Design review of a minibinder against an Actinomycetes antitoxin

The target was an antitoxin from Actinomycetes, with the sequence: MSDTLPITEARAKFGTLVRRASHSRERITITDHGQPAAILINPKELADLEDALALAQYRLRQASGTTATTANDDVRTMLGLERRP

The starting minibinder, which served as the first reference, was: SKEEKEKKLKEIEEKVKKLMDELLDFADENNISLPKEFGEHPNVEDLLRKIPKVGGVFINDYKVPAKVKEIFEELIKLKDEYYKIKAED

Co-folded model of the target and the binder:
Amino acid sequence: MSDTLPITEARAKFGTLVRRASHSRERITITDHGQPAAILINPKELADLEDALALAQYRLRQASGTTATTANDDVRTMLGLERRP
Amino acid sequence: SKEEKEKKLKEIEEKVKKLMDELLDFADENNISLPKEFGEHPNVEDLLRKIPKVGGVFINDYKVPAKVKEIFEELIKLKDEYYKIKAED
Repeated sequence: MSDTLPITEARAKFGTLVRRASHSRERITITDHGQPAAILINPKELADLEDALALAQYRLRQASGTTATTANDDVRTMLGLERRP
Repeated sequence: SKEEKEKKLKEIEEKVKKLMDELLDFADENNISLPKEFGEHPNVEDLLRKIPKVGGVFINDYKVPAKVKEIFEELIKLKDEYYKIKAED
């Protein structure tokens, strides 16, 4: 769900828009002369997107062979940790 | 004392093992395998010596997952504490 409003209206309602973005996953688009100029986004949603991107990028490096890997249970064994079934 | 120093170092080693267990559980939960550098240490002390290099494989990636970053920040603190204690007389 998203909302769109011009910057002049956003200025008048800024505190309310910040509260809406922080309490929901609603993205609020601010336009300037009818063109999208900025978006308010929930910081937890942004963090989740950044984590998902980081994991996707690592998986690509792992799959392409750019990052050589080791079995996680082998690391456990070397540190004296219990292996996982 | 020498006994107190050794106790403090052992406590740090146990904290490192707990953080590594958290990292490995995170990796398993997310179906990723750690970089090979994590398998190149024979014990906790050797891992601590390599933390900047080992962490660099993850941390030098732009957009490192928050959990991984948190773990490595704590590992770096534990490394600094470990070697500060080792240098004490």

Every structure and binding outcome described here was predicted by computation, and none was measured.

The first trial, K17Y+F38V, was predicted to hold the target more weakly. In the reference, Lys17 in the binder's first helix lay against target Leu81, and binder Phe38, in the loop after that helix, rested on target Val75. The variant could not be placed reliably, so its contacts were unknown. A short valine may have failed to reach the surface that the phenyl ring covered, but neither swap was tested alone.

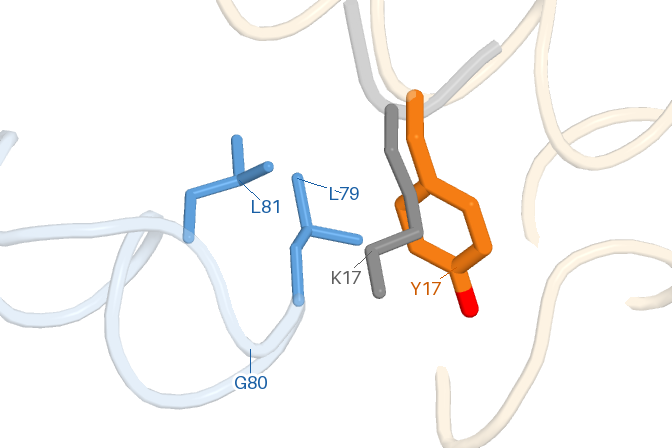
K17Y is shown near target Leu79, Gly80 and Leu81, with the old side chain in gray, the new one in orange and the target residues in blue. The close-ups each come from a single predicted structure, whose polar contacts are dashed; the text goes by what most predictions agree on, which may be fewer bonds.

Where G39A+E70K was made, predicted affinity was roughly preserved. Binder Gly39, a loop residue, only grazed target Thr70, Val75 and Met78, whereas alanine settled against Thr70. Binder position 70, in the fourth helix, had no lasting target contact with either charge. Binder Ile32 also picked up packing with target Leu55 and Arg59, but these additions brought no clear benefit, and the reference was kept.

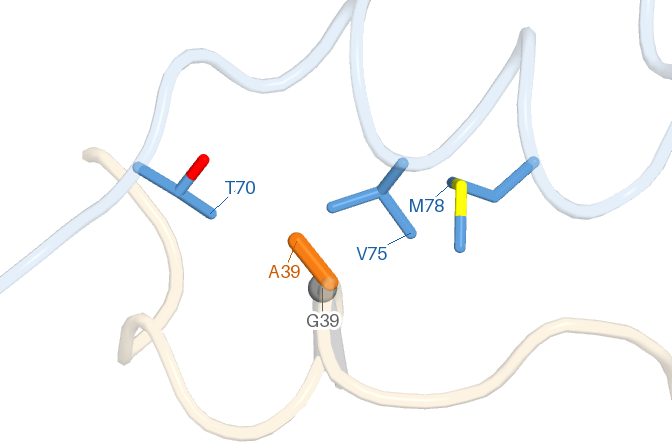
G39A is shown with target Thr70, Val75 and Met78.

The P65T variant was assessed next, and its modelled binding was weaker than that of the reference. Binder Pro65, just before the fourth helix, sat against target Ala54 and Leu55. Threonine kept Leu55 but exchanged Ala54 for Asp51. Farther away, binder Pro35 lost target Thr67, and binder Phe38 lost target Val75. The rigid, nonpolar proline ring probably suited this patch and may have helped position the rest of the binder.

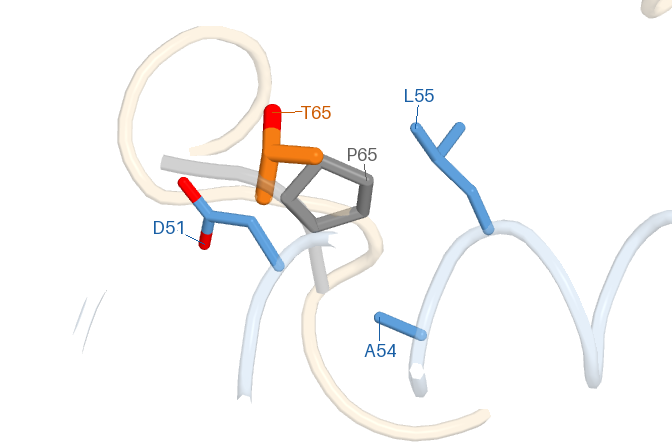
P65T is shown with target Asp51, Ala54 and Leu55.

For D28P, the computed verdict on binding was far worse. Binder Asp28, in the first helix, had formed a hydrogen bond with target Asn72 and a salt bridge with target Arg76. No trustworthy pose emerged for the variant. Proline lacks both the carboxylate and the backbone amide hydrogen that a helix uses, so it plausibly removed these interactions and distorted the helix at once.

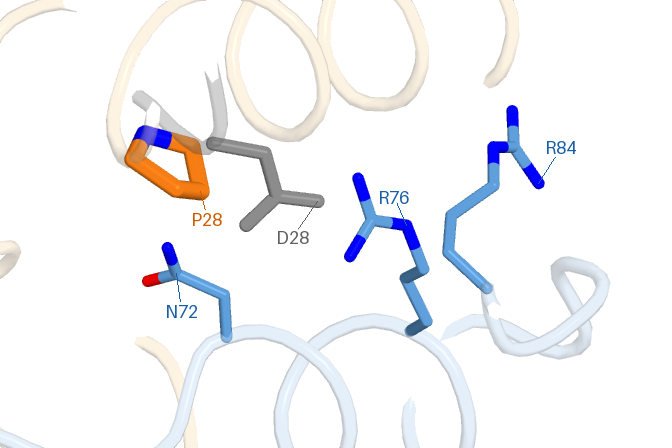
D28P is laid onto the earlier design's pose, beside target Asn72, Arg76 and Arg84.

Next came P35I+P65D, which badly hurt predicted binding. In the reference, these binder loop prolines met separate patches: Pro35 touched target Tyr58 and Thr67, and Pro65 touched target Ala54 and Leu55. The variant's placement was too uncertain to read. A charge beside that nonpolar pair would probably be costly, consistent with the loss on polar threonine, although the swap at position 35 may have shared the blame.

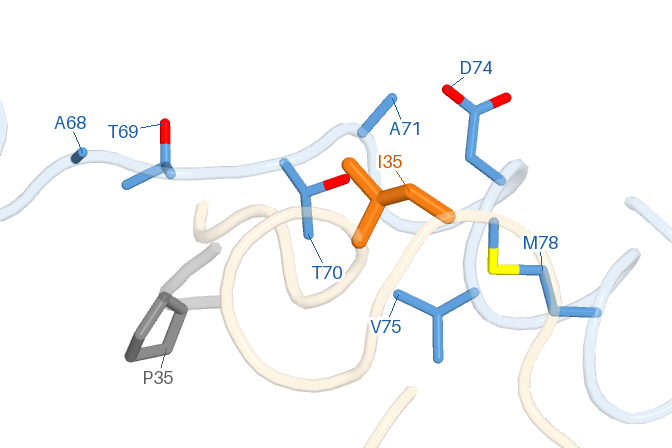
P35I is laid onto the earlier design's pose, near target residues including Ala68, Thr69, Thr70 and Val75.

Given A27V+K63R, the binder was expected to bind worse. Its Ala27, in the first helix, had only brushed target Asn72, while its loop residue Lys63 had paired with target Glu50. The variant gave no dependable pose. Arginine retained the positive charge, so suspicion fell on valine, which is bulkier than alanine and less comfortable in a helix, but the trial did not separate them.

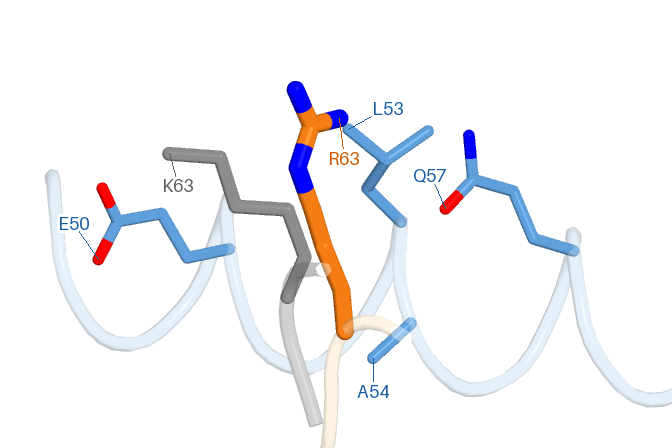
K63R is shown with target Glu50, Leu53, Ala54 and Gln57.

With L24I, the target was predicted to be held more weakly. Binder Leu24, in the first helix, nestled against target Asn72, Val75 and Arg76 and shared a backbone hydrogen bond with Arg76. With isoleucine, the complex could no longer be modelled with confidence. The two residues match in size and are both nonpolar, which suggested that shape mattered here and that branching next to the backbone fitted poorly.

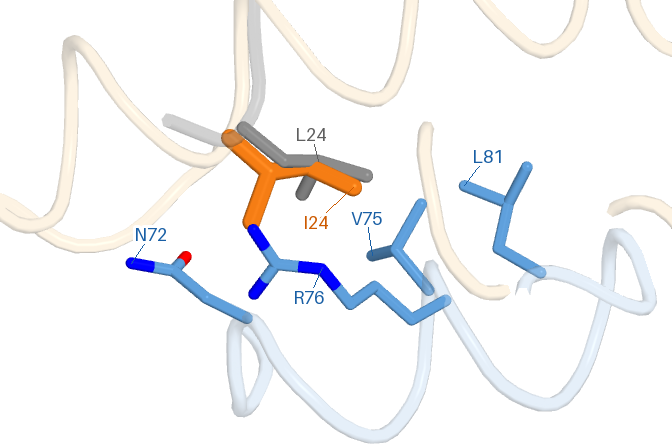
L24I is shown with target Asn72, Val75, Arg76 and Leu81.

Where D25R was made, computed affinity stayed about level. Binder Asp25, also in the first helix, had formed salt bridges with target Arg76 and Arg84. Arginine instead lay against Arg84, bringing like charges together, and binder Asp21 lost its own bridge to that residue. Tolerance of a charge reversal suggested that these bridges added little overall, perhaps because water competed for them. The swap was not kept.

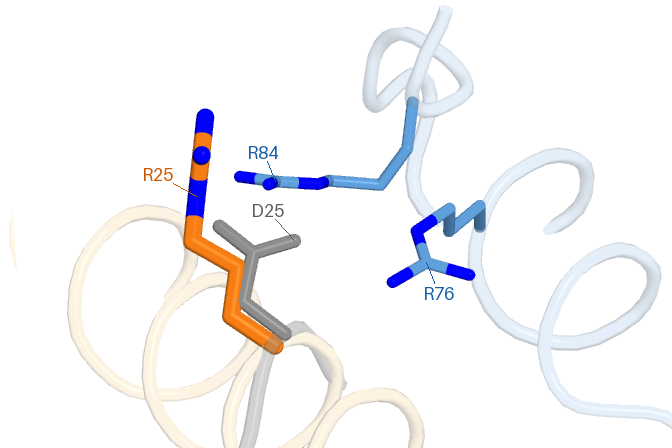
D25R is shown with target Arg76 and Arg84.

The K63H variant showed stronger modelled binding than the reference. Binder Lys63 gave up its salt bridge with target Glu50, and the histidine rested on target Ala54. Binder Ile32 also gained packing with target Arg59. A compact ring against the small alanine may have served this part of the target helix better than a flexible, charged chain. The K63H design became the reference.

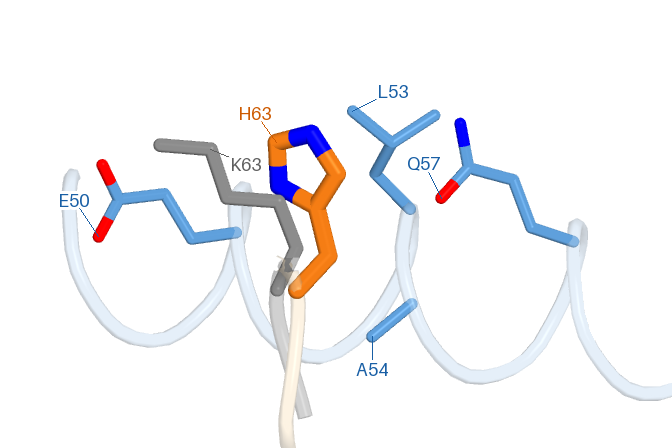
K63H is shown with target Glu50, Leu53, Ala54 and Gln57.

The verdict on V68R was a large loss of predicted binding. Binder Val68, in the fourth helix, had no persistent contact with the target, and the variant could not be positioned reliably, so contacts did not explain the result. One possibility was that valine supported the binder's own fold, where a long, charged side chain would be disruptive.

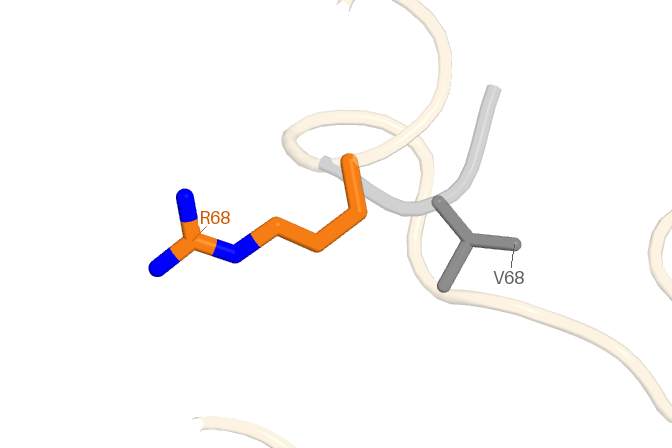
V68R is shown with no target residue close enough to be drawn.

The next trial, P35N, hurt predicted binding. In the current reference, binder Pro35 made only light contact with target Tyr58, Ala68, Thr69 and Thr70. Asparagine added a backbone hydrogen bond with Tyr58, so the contacts alone did not account for the loss. Proline may have been valuable mainly for holding the binder loop in shape alongside the target's loop.

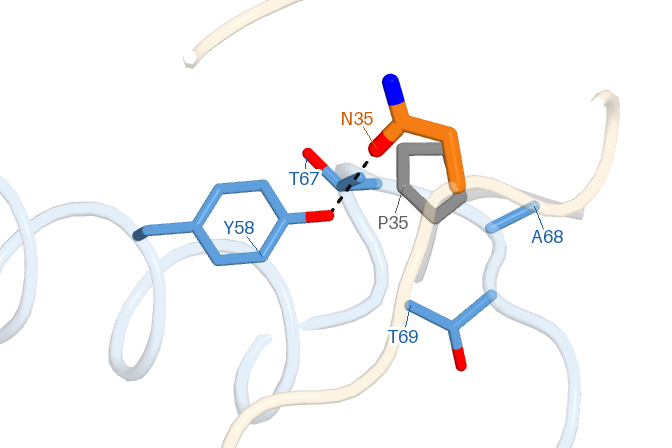
P35N is shown with target Tyr58, Thr67, Ala68 and Thr69.

Given S33E+A66R, the binder was expected to bind better. At binder loop position 33, glutamate retained serine's backbone hydrogen bonds with target Tyr58 and Gln62 and its packing on Thr69, while adding a hydrogen bond to Thr69 and packing on Thr70. At the start of the binder's fourth helix, Arg66 retained alanine's backbone hydrogen bond with target Asp51. It also lay against target Ala47 and Asp51 and formed salt bridges with Asp48 and Asp51, a natural match for that acidic stretch. Either swap could have supplied the gain, and both were carried into the new reference alongside K63H.

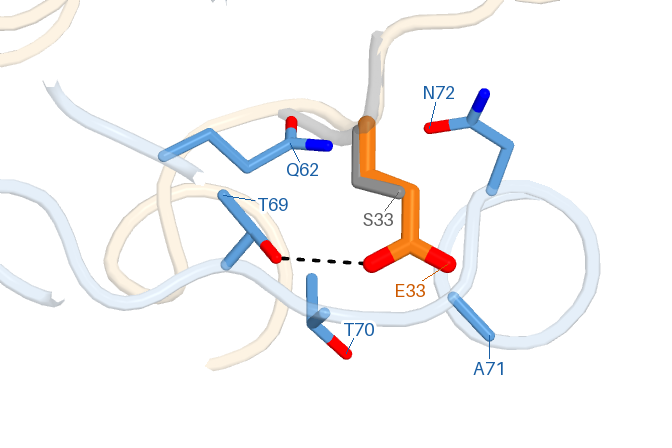
S33E is shown with target Gln62, Thr69, Thr70, Ala71 and Asn72.

With L34M+R66K, the target was predicted to be held about as tightly as before. Methionine at binder loop position 34 preserved leucine's backbone hydrogen bonds with target Thr70 and Asn72. Binder Lys66 lost arginine's salt bridges and only skimmed target Asp51. Elsewhere, binder Ile59 gained packing on target Ala54, binder Asn60 gained a hydrogen bond to target Gln57, and binder Pro35 lost target Thr67. The gains may have offset the losses, or the Arg66 bridges may have mattered less than they appeared to. The reference was unchanged.

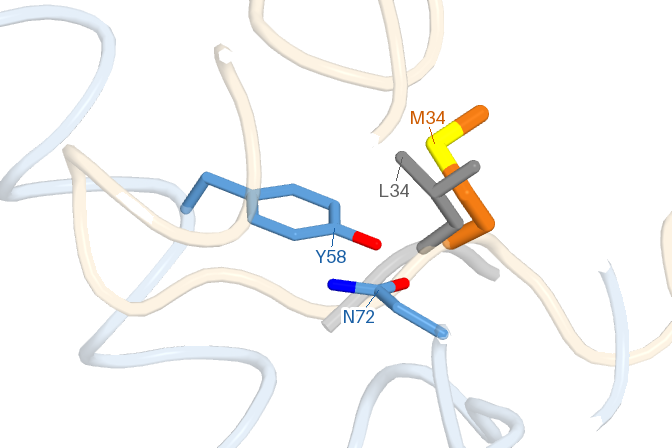
L34M is shown with target Tyr58 and Asn72.

Where D25N was made, predicted affinity was essentially preserved. Binder position 25 traded its salt bridges with target Arg76 and Arg84 for a hydrogen bond to Arg76, and binder Asp21 again lost its bridge to Arg84. Together with D25R, this suggested that a negative charge at position 25 was dispensable. Aspartate stayed in the reference.

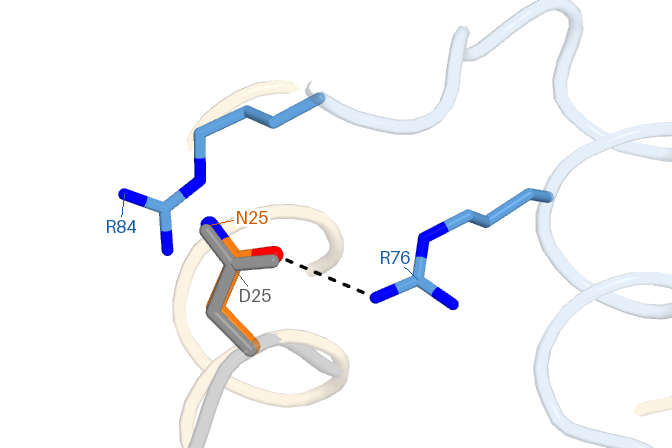
D25N is shown with target Arg76 and Arg84.

Modelled binding of the L34V variant was on par with the reference. Valine made the same backbone hydrogen bonds with target Thr70 and Asn72 as leucine had, and binder His63 gained contact with target Leu53. Position 34 appeared to work through its main chain, which would explain why both valine and methionine were accommodated. Leucine was retained.

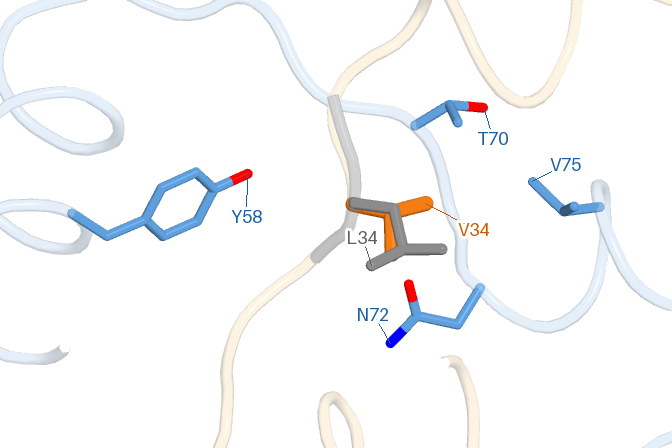
L34V is shown with target Tyr58, Thr70, Asn72 and Val75.

For N30Y+H63A, the computed verdict was worse binding. Tyrosine at binder position 30, at the end of the first helix, reproduced asparagine's packing on target Leu55 and its backbone hydrogen bond with target Arg59. Binder His63 had rested on target Glu50 and Ala54 in this reference, whereas alanine scarcely reached Ala54 and Gln57. The missing ring was the visible change, but a cost from the bulky tyrosine could not be excluded.

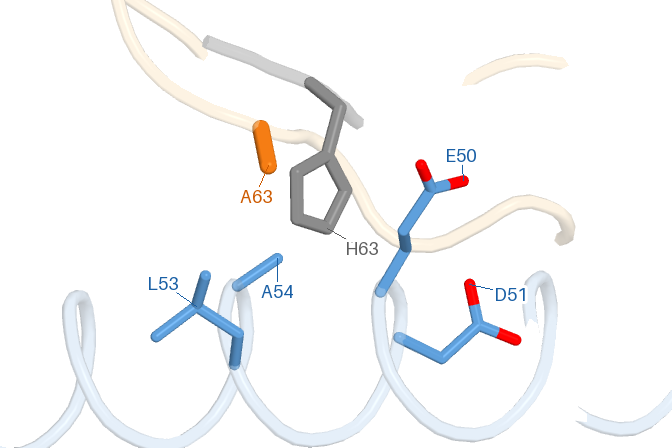
H63A is shown with target Glu50, Asp51, Leu53 and Ala54.

Then came F26Y+I32L, which reduced predicted binding. Binder position 26, in the first helix, still lay on target Leu55. Binder loop position 32 still met target Tyr58 and Arg59 and kept its backbone hydrogen bond with target Asn72. The only contact lost was between binder His63 and target Glu50, which left the outcome largely unexplained. The added hydroxyl or the altered branching may have shifted the fit.

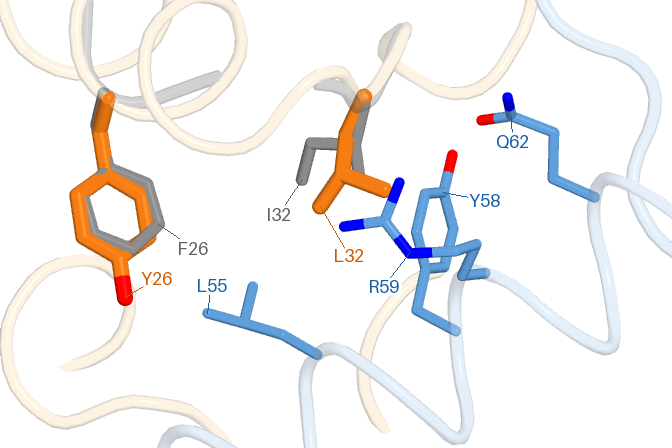
F26Y+I32L is shown with target Leu55, Tyr58, Arg59 and Gln62.

Given V57E+H63A, the binder was expected to bind much as the reference did. Its Val57, in the third helix, had glanced off target Arg61 and Thr67, and glutamate found no stable partner. Binder Ala63 again gave up histidine's packing on target Glu50 and Ala54, keeping just a faint touch on Ala54, while binder Tyr62 gained packing on target Arg61. Losing the histidine was therefore not always costly: either something compensated here, or N30Y had contributed to the earlier loss. Neither swap was adopted.

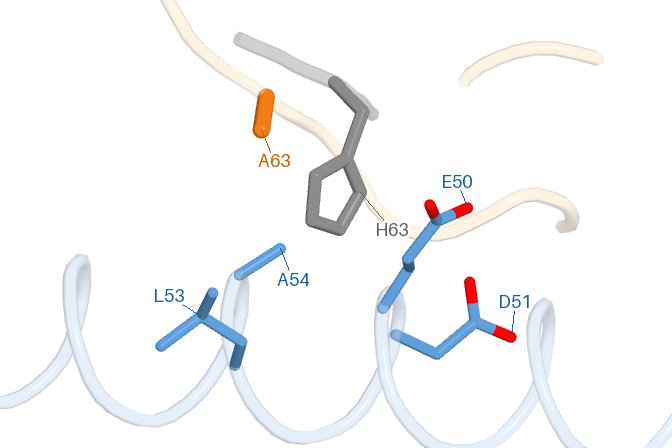
H63A is shown beside target Glu50, Asp51, Leu53 and Ala54.

The best design overall carried S33E+K63H+A66R. Its predicted binding was far better than that of the starting design, and its interface was modelled with moderate confidence. Its sequence was: SKEEKEKKLKEIEEKVKKLMDELLDFADENNIELPKEFGEHPNVEDLLRKIPKVGGVFINDYHVPRKVKEIFEELIKLKDEYYKIKAED

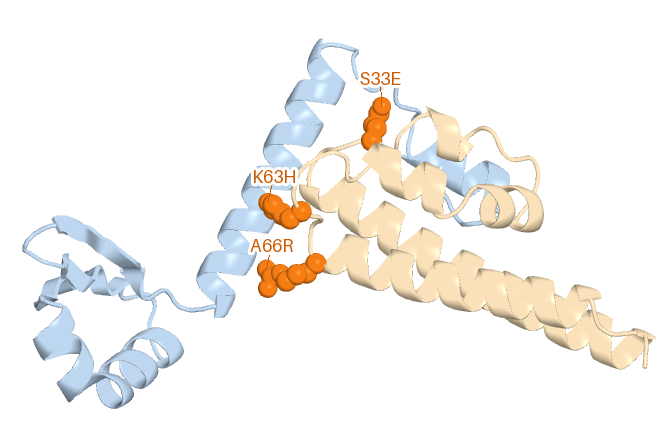
The whole final complex is shown with the target in pale blue, the binder in pale orange and the side chains that differ from the start as orange spheres.

The predictions favored a binder that engaged the target's two helical stretches and the loop between them. Against target Asn72, Val75 and Arg76, they favored leucine at binder position 24 and aspartate at 28, although the latter was compared only with proline. Binder Met20 and Phe38 added nonpolar cover on target Leu79 and Val75, while position 25 accepted an acidic, neutral or basic side chain. Along the target loop from Thr67 to Thr70 and nearby Tyr58 and Asn72, the modelled interface rested on backbone hydrogen bonds from the binder's 32 to 36 segment. Proline was preferred at 35, several nonpolar side chains served at 34, and glutamate at 33 was favored when introduced together with arginine at 66.

On the target helix from Ala47 to Leu55, the predictions favored compact rings near Ala54, with histidine ahead of lysine at binder position 63 and proline ahead of threonine at 65. Binder Arg66 complemented target Asp48 and Asp51, though it was never shown to be essential. The swaps to avoid were proline at helical position 28, isoleucine at 24, the polar replacements tried for Pro35 and Pro65, and arginine at 68, even though Val68 made no steady contact with the target. K17Y+F38V, P35I+P65D, A27V+K63R, N30Y+H63A and F26Y+I32L were disfavored as pairs, with the share of each swap unresolved.